Side-chain swaps in a nanobody designed against a Tenacibaculum NUDIX protein

The target was a NUDIX domain-containing protein from an uncultured Tenacibaculum sp., possibly a single domain of it.

Target sequence: MKIVKEYSSGGVIFRKVDNKNKEVLLIRVRKNGFELPKGHIEQGESESQAAIRECKEEVGIINDLVLGDKVGEIAYSFISENKTIQKKVSYYSITFSGVFNYIKPKNTREIIWISERELETIELVNEELRSIIAKCLL

Starting nanobody, numbered sequentially rather than by an antibody scheme: QVQLQESGGGLVQPGGSLRLSCAASGSTGIIHLMGWYRQPPGKQREWVATINYNGKTAYADSVKGRFAISRDNAKNTVYLQMNDLKPEDTAVYYCNAIGGLSKSWGQGTQVTVSS

A model of the two together, with the target as the first chain:
């Protein structure tokens, strides 16, 4: 069986709501659950460059983004058309300055800000995202 | 655009029960999370409970086993059943809803637990 590797990158965009509380930006695209903005790493592009680009593209962010540390990654495999697809998605923490500003893309159905308390019950497309998001909400 | 109206607050003796309701209107889509917060006299607002569209719940430690959150998706209404009420449960109770970029809050309903 042929193995195909796919690499994506995305961002955990967070903001401070007050001195003690943070929120993380989630999107809903195709499914009923929420996820982090992400997409395929393009030729000649680093993981962090892709994370920034995909956050701007999938959220429609106008702000200048500030790249932070790599938070983690999610890896999984599946079979499609007689191929084994090995996917890895790397996630970076991302902030911005000023008031959040955006133009929602047509393909993005919803954008929300979620707090630590709300993270426990929000429906995610992949439960492994919960631990990645939680690391940015400390 | 989502408007929230709490009801069901009042005066109750210690050990008593109350059921709060919060109806949401003006929503054009699914309200993914609904929840309850409270503000005791002279204190900051604190989280009480959250429920998602599929009925998954989470509770603050101080209310676990005494309070039960539920929702009716057809009515876009969240409920808080409060049992074995204690004086420290005295607060203004606020509901909220999360279904967009901003969180919607109700105006609050007073709960007073006193003999």
């Amino acid at each position: 069986m042929k193995i195909v590797k796919e690499y994506s990158s995305g961002g955990v965009i967070f903001r401070k709501v007050d001195n003690k509380n943070k929120e993380v930006l989630l999107i809903r695209v195709r499914k009923n659950g929420f996820e982090l903005p992400k997409g395929h790493i393009e030729q000649g592009e680093s993981e962090s460059q892709a994370a920034i680009r995909e956050c701007k593209e999938e959220v429609g962010i106008i702000n200048d983004l500030v790249l932070g540390d790599k938070v983690g990654e999610i890896a999984y495999s599946f079979i499609s058309e007689n191929k084994t697809i090995q996917k890895k998605v790397s996630y970076y923490s991302i902030t911005f300055s000023g008031v959040f500003n955006y133009i929602k893309p047509k393909n993005t159905r919803e954008i929300i800000w979620i707090s630590e308390r709300e993270l426990e019950t929000i429906e995610l497309v992949n439960e492994e995202l919960r631990s990645i998001i939680a690391k940015c909400l400390l | 655009q989502v408007q929230l109206q709490e009801s069901g607050g009042g005066l109750v003796q210690p050990g008593g029960s109350l059921r709060l309701s919060c109806a949401a209107s003006g929503s054009t889509g699914i309200i993914h999370l609904m929840g309850w917060y409270r503000q005791p006299p002279g204190k900051q607002r604190e989280w009480v409970a959250t429920i998602n569209y599929n009925g998954k719940t989470a509770y603050a430690d101080s209310v676990k086993g005494r309070f039960a959150i539920s929702r009716d998706n057809a009515k876009n209404t969240v409920y808080l059943q409060m049992n074995d009420l204690k004086p420290e449960d005295t607060a203004v109770y606020y509901c909220n809803a999360i279904g967009g970029l901003s969180k919607s809050w109700g105006q609050g309903t007073q709960v007073t637990v006193s003999s």

All structures here were computed, and each effect came from comparing predicted interfaces, with nothing measured.

The first variant, G100->L in the nanobody's CDR3, scored far below the starting design. Glycine had only grazed the target strand at I111, I112 and W113, and leucine did no more, although the neighboring binder residue L101 picked up W113. These contacts don't explain the drop. The loop may need glycine's small size or backbone freedom here.

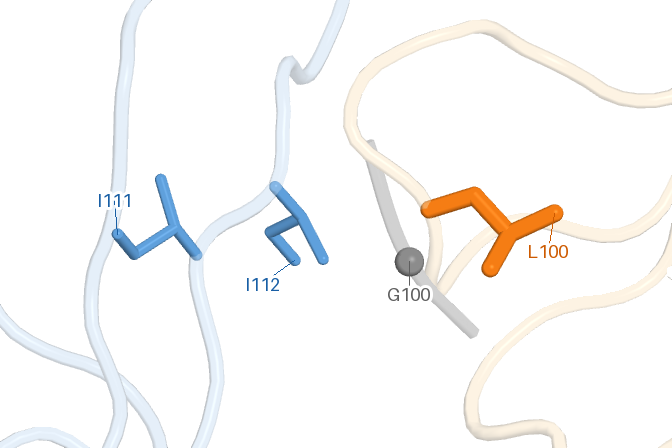
G100->L beside target I111 and I112, with the old side chain in gray, the new one in orange and target residues in blue. Dashes in these pictures mark polar contacts in a single prediction; only those that persist from model to model count as bonds in the text.

N52->Y, in CDR2, was predicted to weaken binding severely. The asparagine had rested against target T121 and hydrogen-bonded to its backbone, while the tyrosine variant could not be placed reliably. A large ring probably cannot reproduce that short-range polar contact.

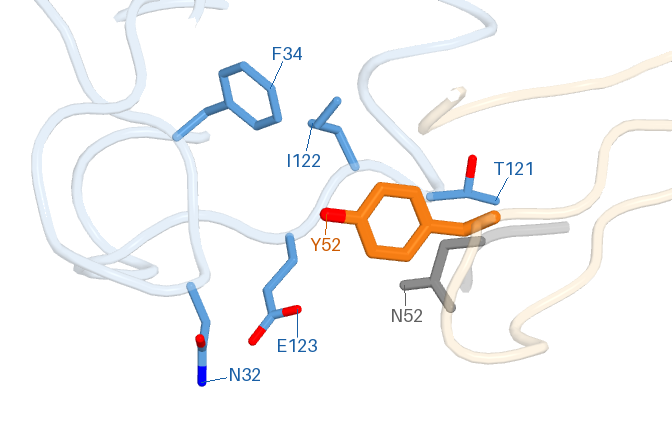
N52->Y with target N32, F34, T121, I122 and E123.

With K103->R in CDR3, predicted binding was stronger, and this variant became the current lead. Lysine had formed salt bridges with target E23 and E118. Arginine kept both and added a hydrogen bond to target S115. Its broad guanidinium group can donate hydrogen bonds in several directions, which likely suited this acidic, polar patch.

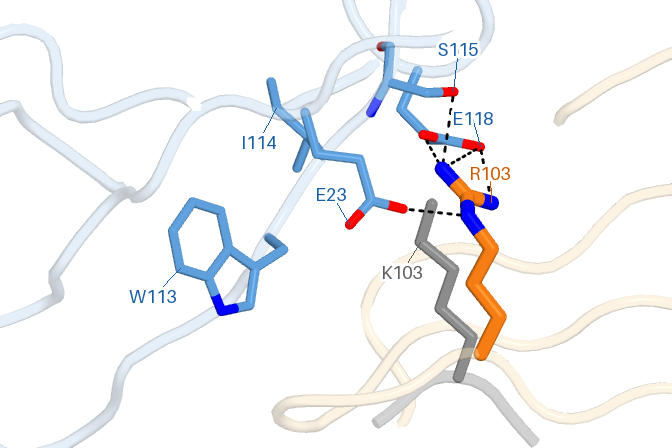
K103->R among target E23, W113, I114, S115 and E118.

I98->V, also in CDR3, scored about level with the current lead. Isoleucine had leaned on target E118, whereas the shorter valine settled against target I112. One contact seems to have been traded for another of similar worth, and the swap was not adopted.

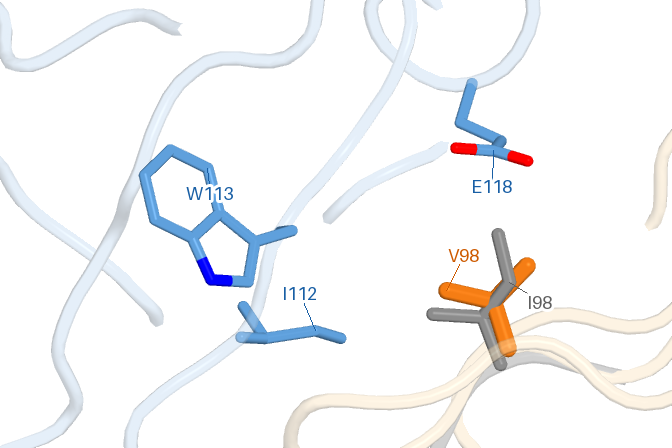
I98->V near target I112, W113 and E118.

The CDR2 swap K56->H was predicted to be harmful. Lysine had lain along target T121 and hydrogen-bonded to the backbone of E120, despite sitting near the positive charge of target R130. Histidine lost that bond and only brushed T121. Lysine's reach apparently mattered more than any repulsion it caused.

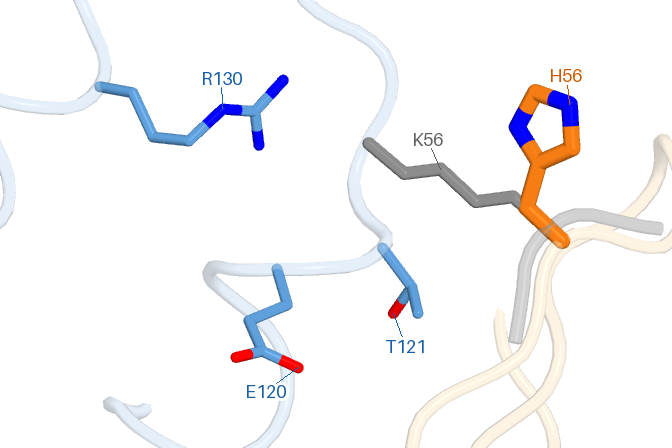
K56->H with target E120, T121 and R130.

Predicted binding was much weaker with L33->R in CDR1. Leucine had been nestled against target E118, T121 and I122, and with arginine no dependable binding arrangement emerged. A nearby glutamate can make a positive charge look attractive, but this spot probably needs nonpolar packing and leaves a charged group poorly solvated.

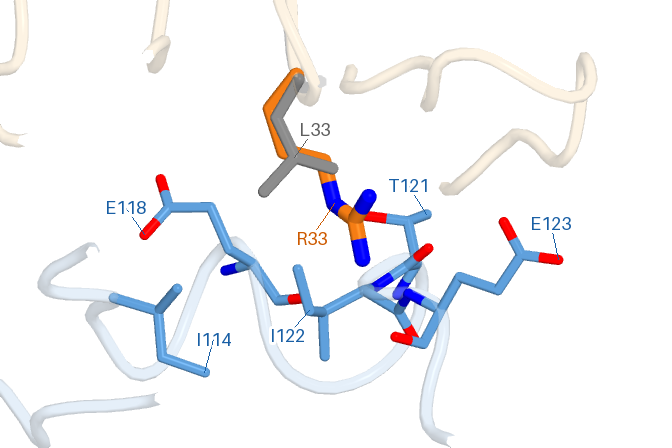
L33->R, overlaid on the earlier design's pose, with target I114, E118, T121, I122 and E123.

The pair L33->I/K56->E scored far below the current lead. Isoleucine still met target E118 and I122 but lost T121. Glutamate gave up lysine's backbone hydrogen bond and made only glancing contact with T121, and binder A58 came away from target E120. Reversing the charge near target R130 brought no salt bridge. Both swaps loosened contact with the same helix, so the loss can't be assigned to either one.

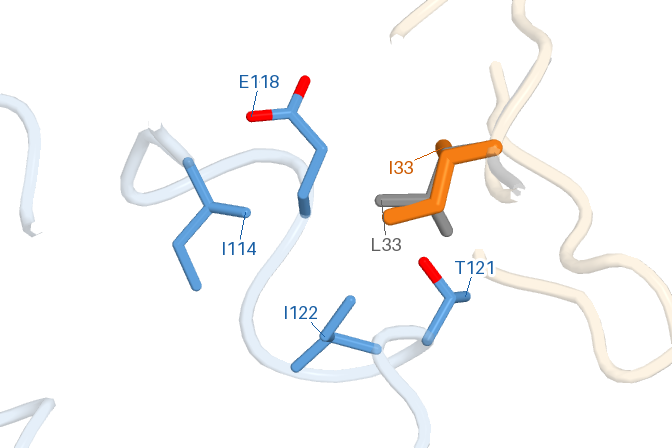
The L33->I swap of this pair, with target I114, E118, T121 and I122.

N52->L was predicted to be very harmful, and its placement on the target was uncertain. Leucine is close to asparagine in size, but its side chain cannot hydrogen-bond to the backbone of target T121. Together with the tyrosine result, this suggested that the amide mattered and that bulk was not the only problem.

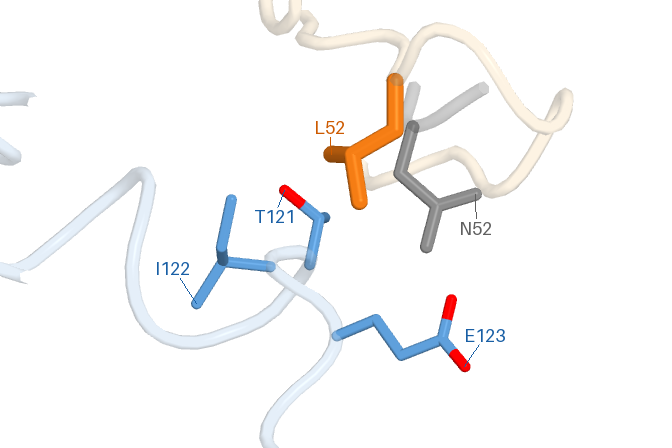
N52->L next to target T121, I122 and E123.

For N52->S/R103->N, predicted binding was again far weaker, with no trustworthy model of the complex. Serine may be too short to stand in for asparagine at target T121, and a neutral residue at binder position 103 cannot form salt bridges with target E23 and E118. Either change could have been responsible.

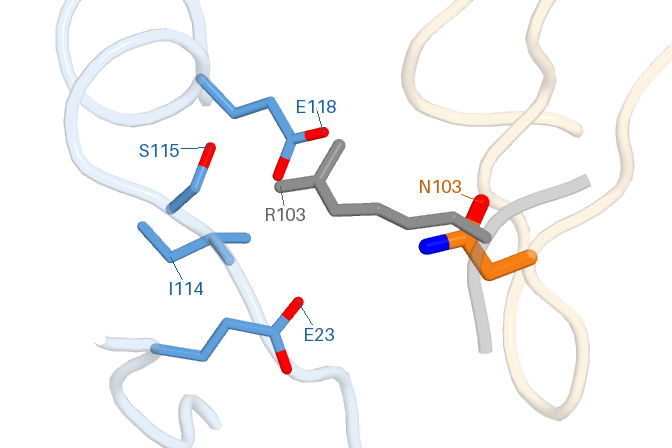
The R103->N swap of this pair, with target E23, I114, S115 and E118.

Changing two CDR2 residues, T50->S/N54->D, was predicted to weaken binding. In the current lead, T50 only skimmed target R117 and T121, and serine sat more snugly on T121. Aspartate, however, replaced a hydrogen bond to target E123 with a negative charge beside that glutamate.

Elsewhere, binder H32 gained contact with target R28, but binder N52 lost its packing on T121, I98 left E118, and R103 lost its salt bridge to E23. Charge repulsion is a plausible cause, though neither swap was tested alone.

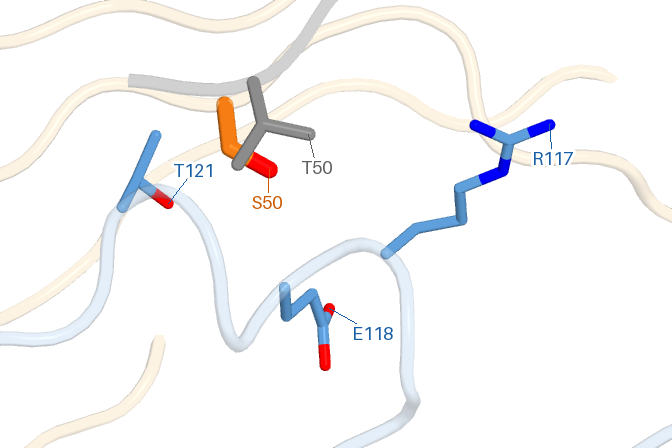
The T50->S swap of this pair, with target R117, E118 and T121.

T50->Q scored below the current lead. The longer side chain made only faint contact with target E118 and T121, and its amide found no hydrogen-bond partner there. The position was loosely engaged both before and after, so the contacts give no clear reason.

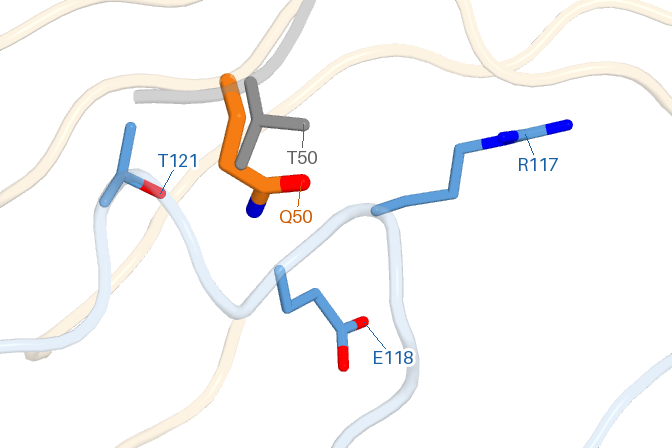
T50->Q facing target R117, E118 and T121.

In CDR1, H32->N gave weaker predicted binding. Histidine had pressed against target F34 and E110 and hydrogen-bonded to E110, while asparagine kept only F34. Asparagine can mimic some of histidine's hydrogen bonding, but the ring's size and geometry seemed necessary to reach both partners.

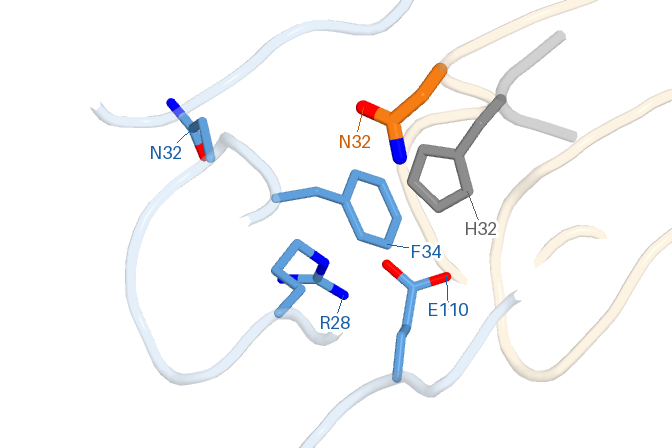
Binder H32->N with target R28, N32, F34 and E110.

T50->P was predicted to weaken binding sharply, even though proline sat closer against target T121 than threonine had. The cause may lie within the nanobody. Position 50 normally belongs to a beta strand, and proline lacks the backbone NH needed for regular strand pairing.

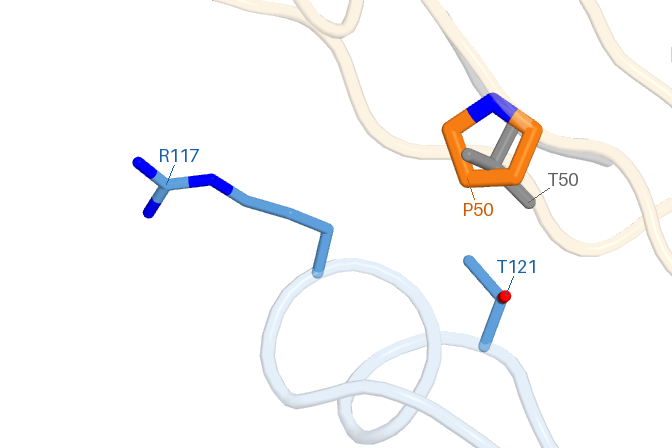
T50->P beside target R117 and T121.

K56->L/G99->P landed far below the current lead. Leucine kept the packing on target T121 but could not hydrogen-bond to the backbone of E120. In CDR3, glycine had lightly touched target E110 and I112, and proline retained only the slight contact with E110. The missing bond and a stiffened loop could both have contributed.

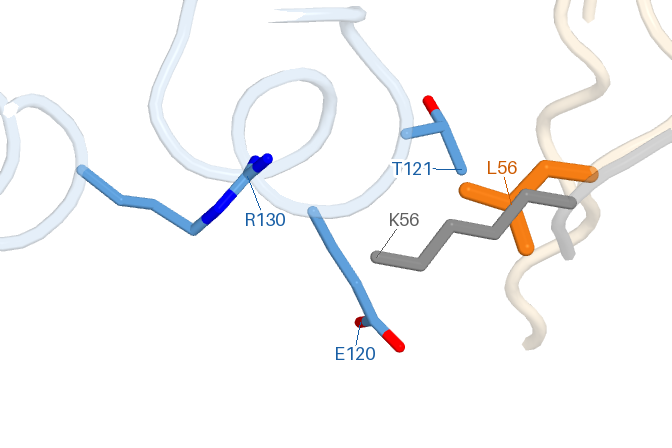
The K56->L swap of this pair, with target E120, T121 and R130.

T50->V was predicted to be harmful. Valine has nearly threonine's shape, with a methyl in place of the hydroxyl. It made firmer contact with target T121, and binder K56 was no longer close to target R130. Both changes look favorable, so they don't account for the result. Threonine's combination of a hydroxyl and a small branched shape may be what fits here.

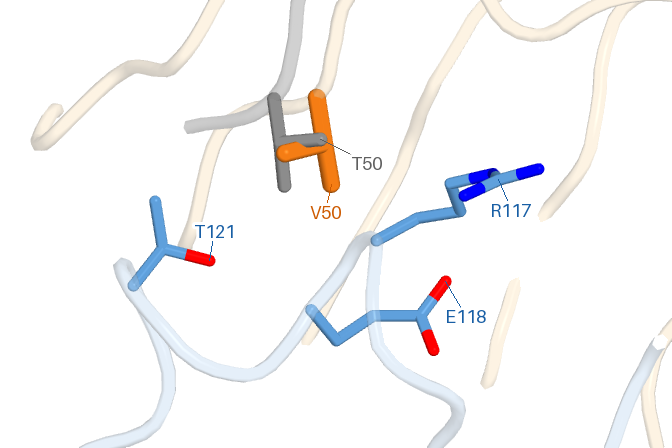
T50->V with target R117, E118 and T121.

The CDR2 swap T57->Y was predicted to be harmless, with no real gain, and was left out. Threonine had been at the fringe of target E120 and T121, and tyrosine merely grazed T121. The ring presumably had room because this position lay mostly outside the interface.

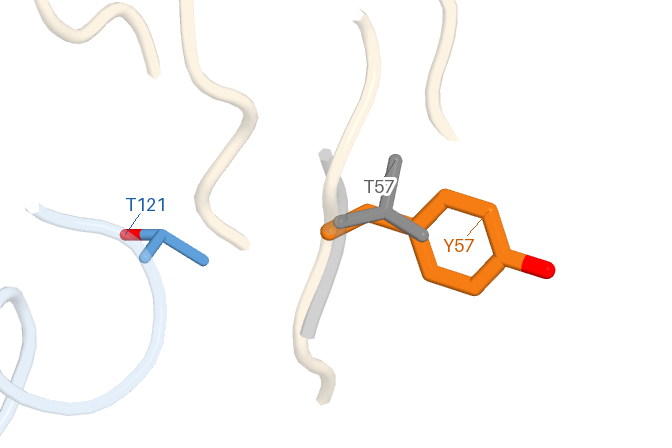
T57->Y near target T121.

I98->V/L101->V scored above the current lead and replaced it, carrying R103 forward. As before, V98 exchanged target E118 for I112. V101 kept leucine's contacts with target Y102 and I111 and added W113. Since I98->V alone had made little difference, the gain probably came from L101->V or from the two together. A compact, beta-branched side chain may sit more neatly against this strand.

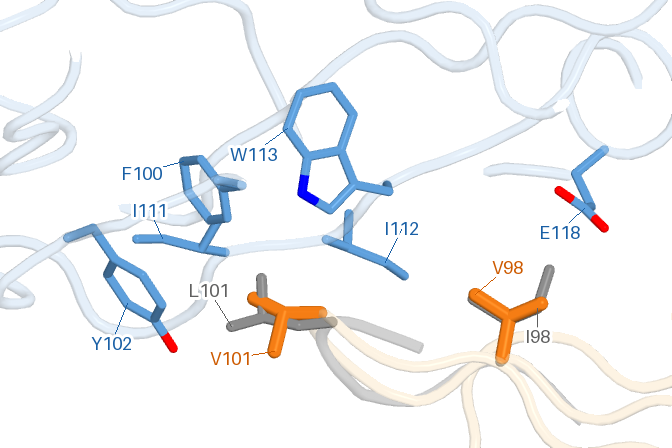
I98->V/L101->V with target F100, Y102, I111, I112, W113 and E118.

L33->F was predicted to strengthen binding further and was kept. Phenylalanine preserved leucine's contacts with target E118, T121 and I122 and also reached I112, spanning the helix and the strand. Binder G100 meanwhile gained a backbone-to-backbone hydrogen bond with target W113. The ring likely filled the nonpolar space more fully and may have helped CDR3 settle against the strand.

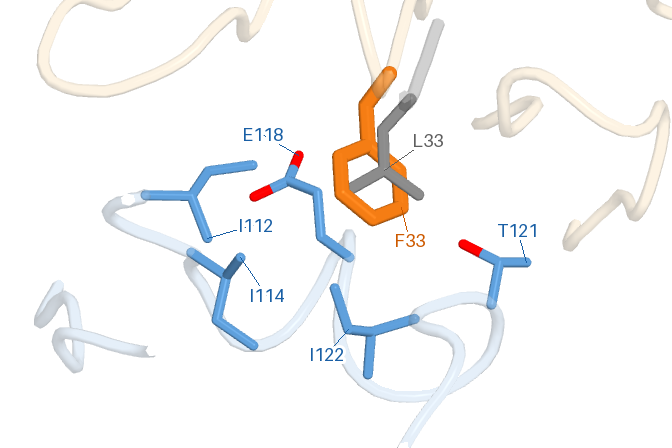
L33->F among target I112, I114, E118, T121 and I122.

That variant was the best overall. It carried L33->F/I98->V/L101->V/K103->R, scored far above the starting design and had a confidently predicted interface.

Final nanobody: QVQLQESGGGLVQPGGSLRLSCAASGSTGIIHFMGWYRQPPGKQREWVATINYNGKTAYADSVKGRFAISRDNAKNTVYLQMNDLKPEDTAVYYCNAVGGVSRSWGQGTQVTVSS

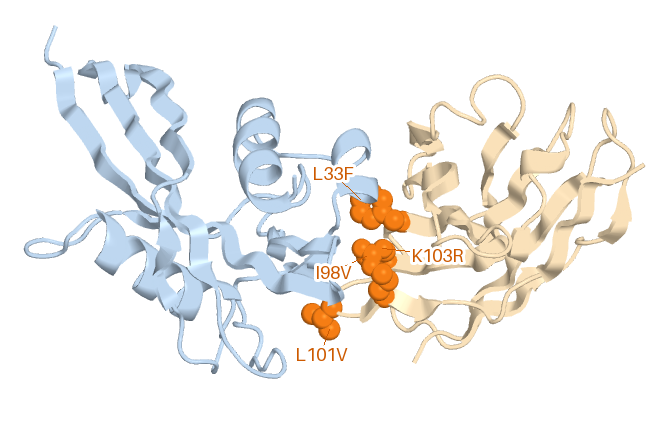
The final complex, with the target in pale blue, the nanobody in pale orange and the side chains that differ from the start as orange spheres.

For this target, the predictions favored nonpolar packing in the middle of the site, with specific polar contacts around it. Binder position 33 did best with an aromatic ring reaching target I112, E118, T121 and I122. Valines at 98 and 101 suited the strand from target I111 to W113, and glycine at 100 let the backbone pair with W113. Position 103 favored arginine for the salt bridges to target E23 and E118, although its hydrogen bond to S115 was absent from the final model.

Along the target helix, the preferred binder residues hydrogen-bonded to backbone: N52 to T121, K56 to E120 and, in the final model, T50 to R117. Binder H32 paired with target F34 and E110, and the neutral N54 with target E123. Binder W47 and A58 rested on target R117 and E120 but were never varied, while position 57 tolerated a large ring.

The predictions argued against arginine at 33, leucine at 100, proline at 50, and the replacements tried for H32, T50, N52 and K56. An acid facing target E123, proline at 99 and loss of the positive charge at 103 also looked unfavorable, though each was tested only alongside another swap.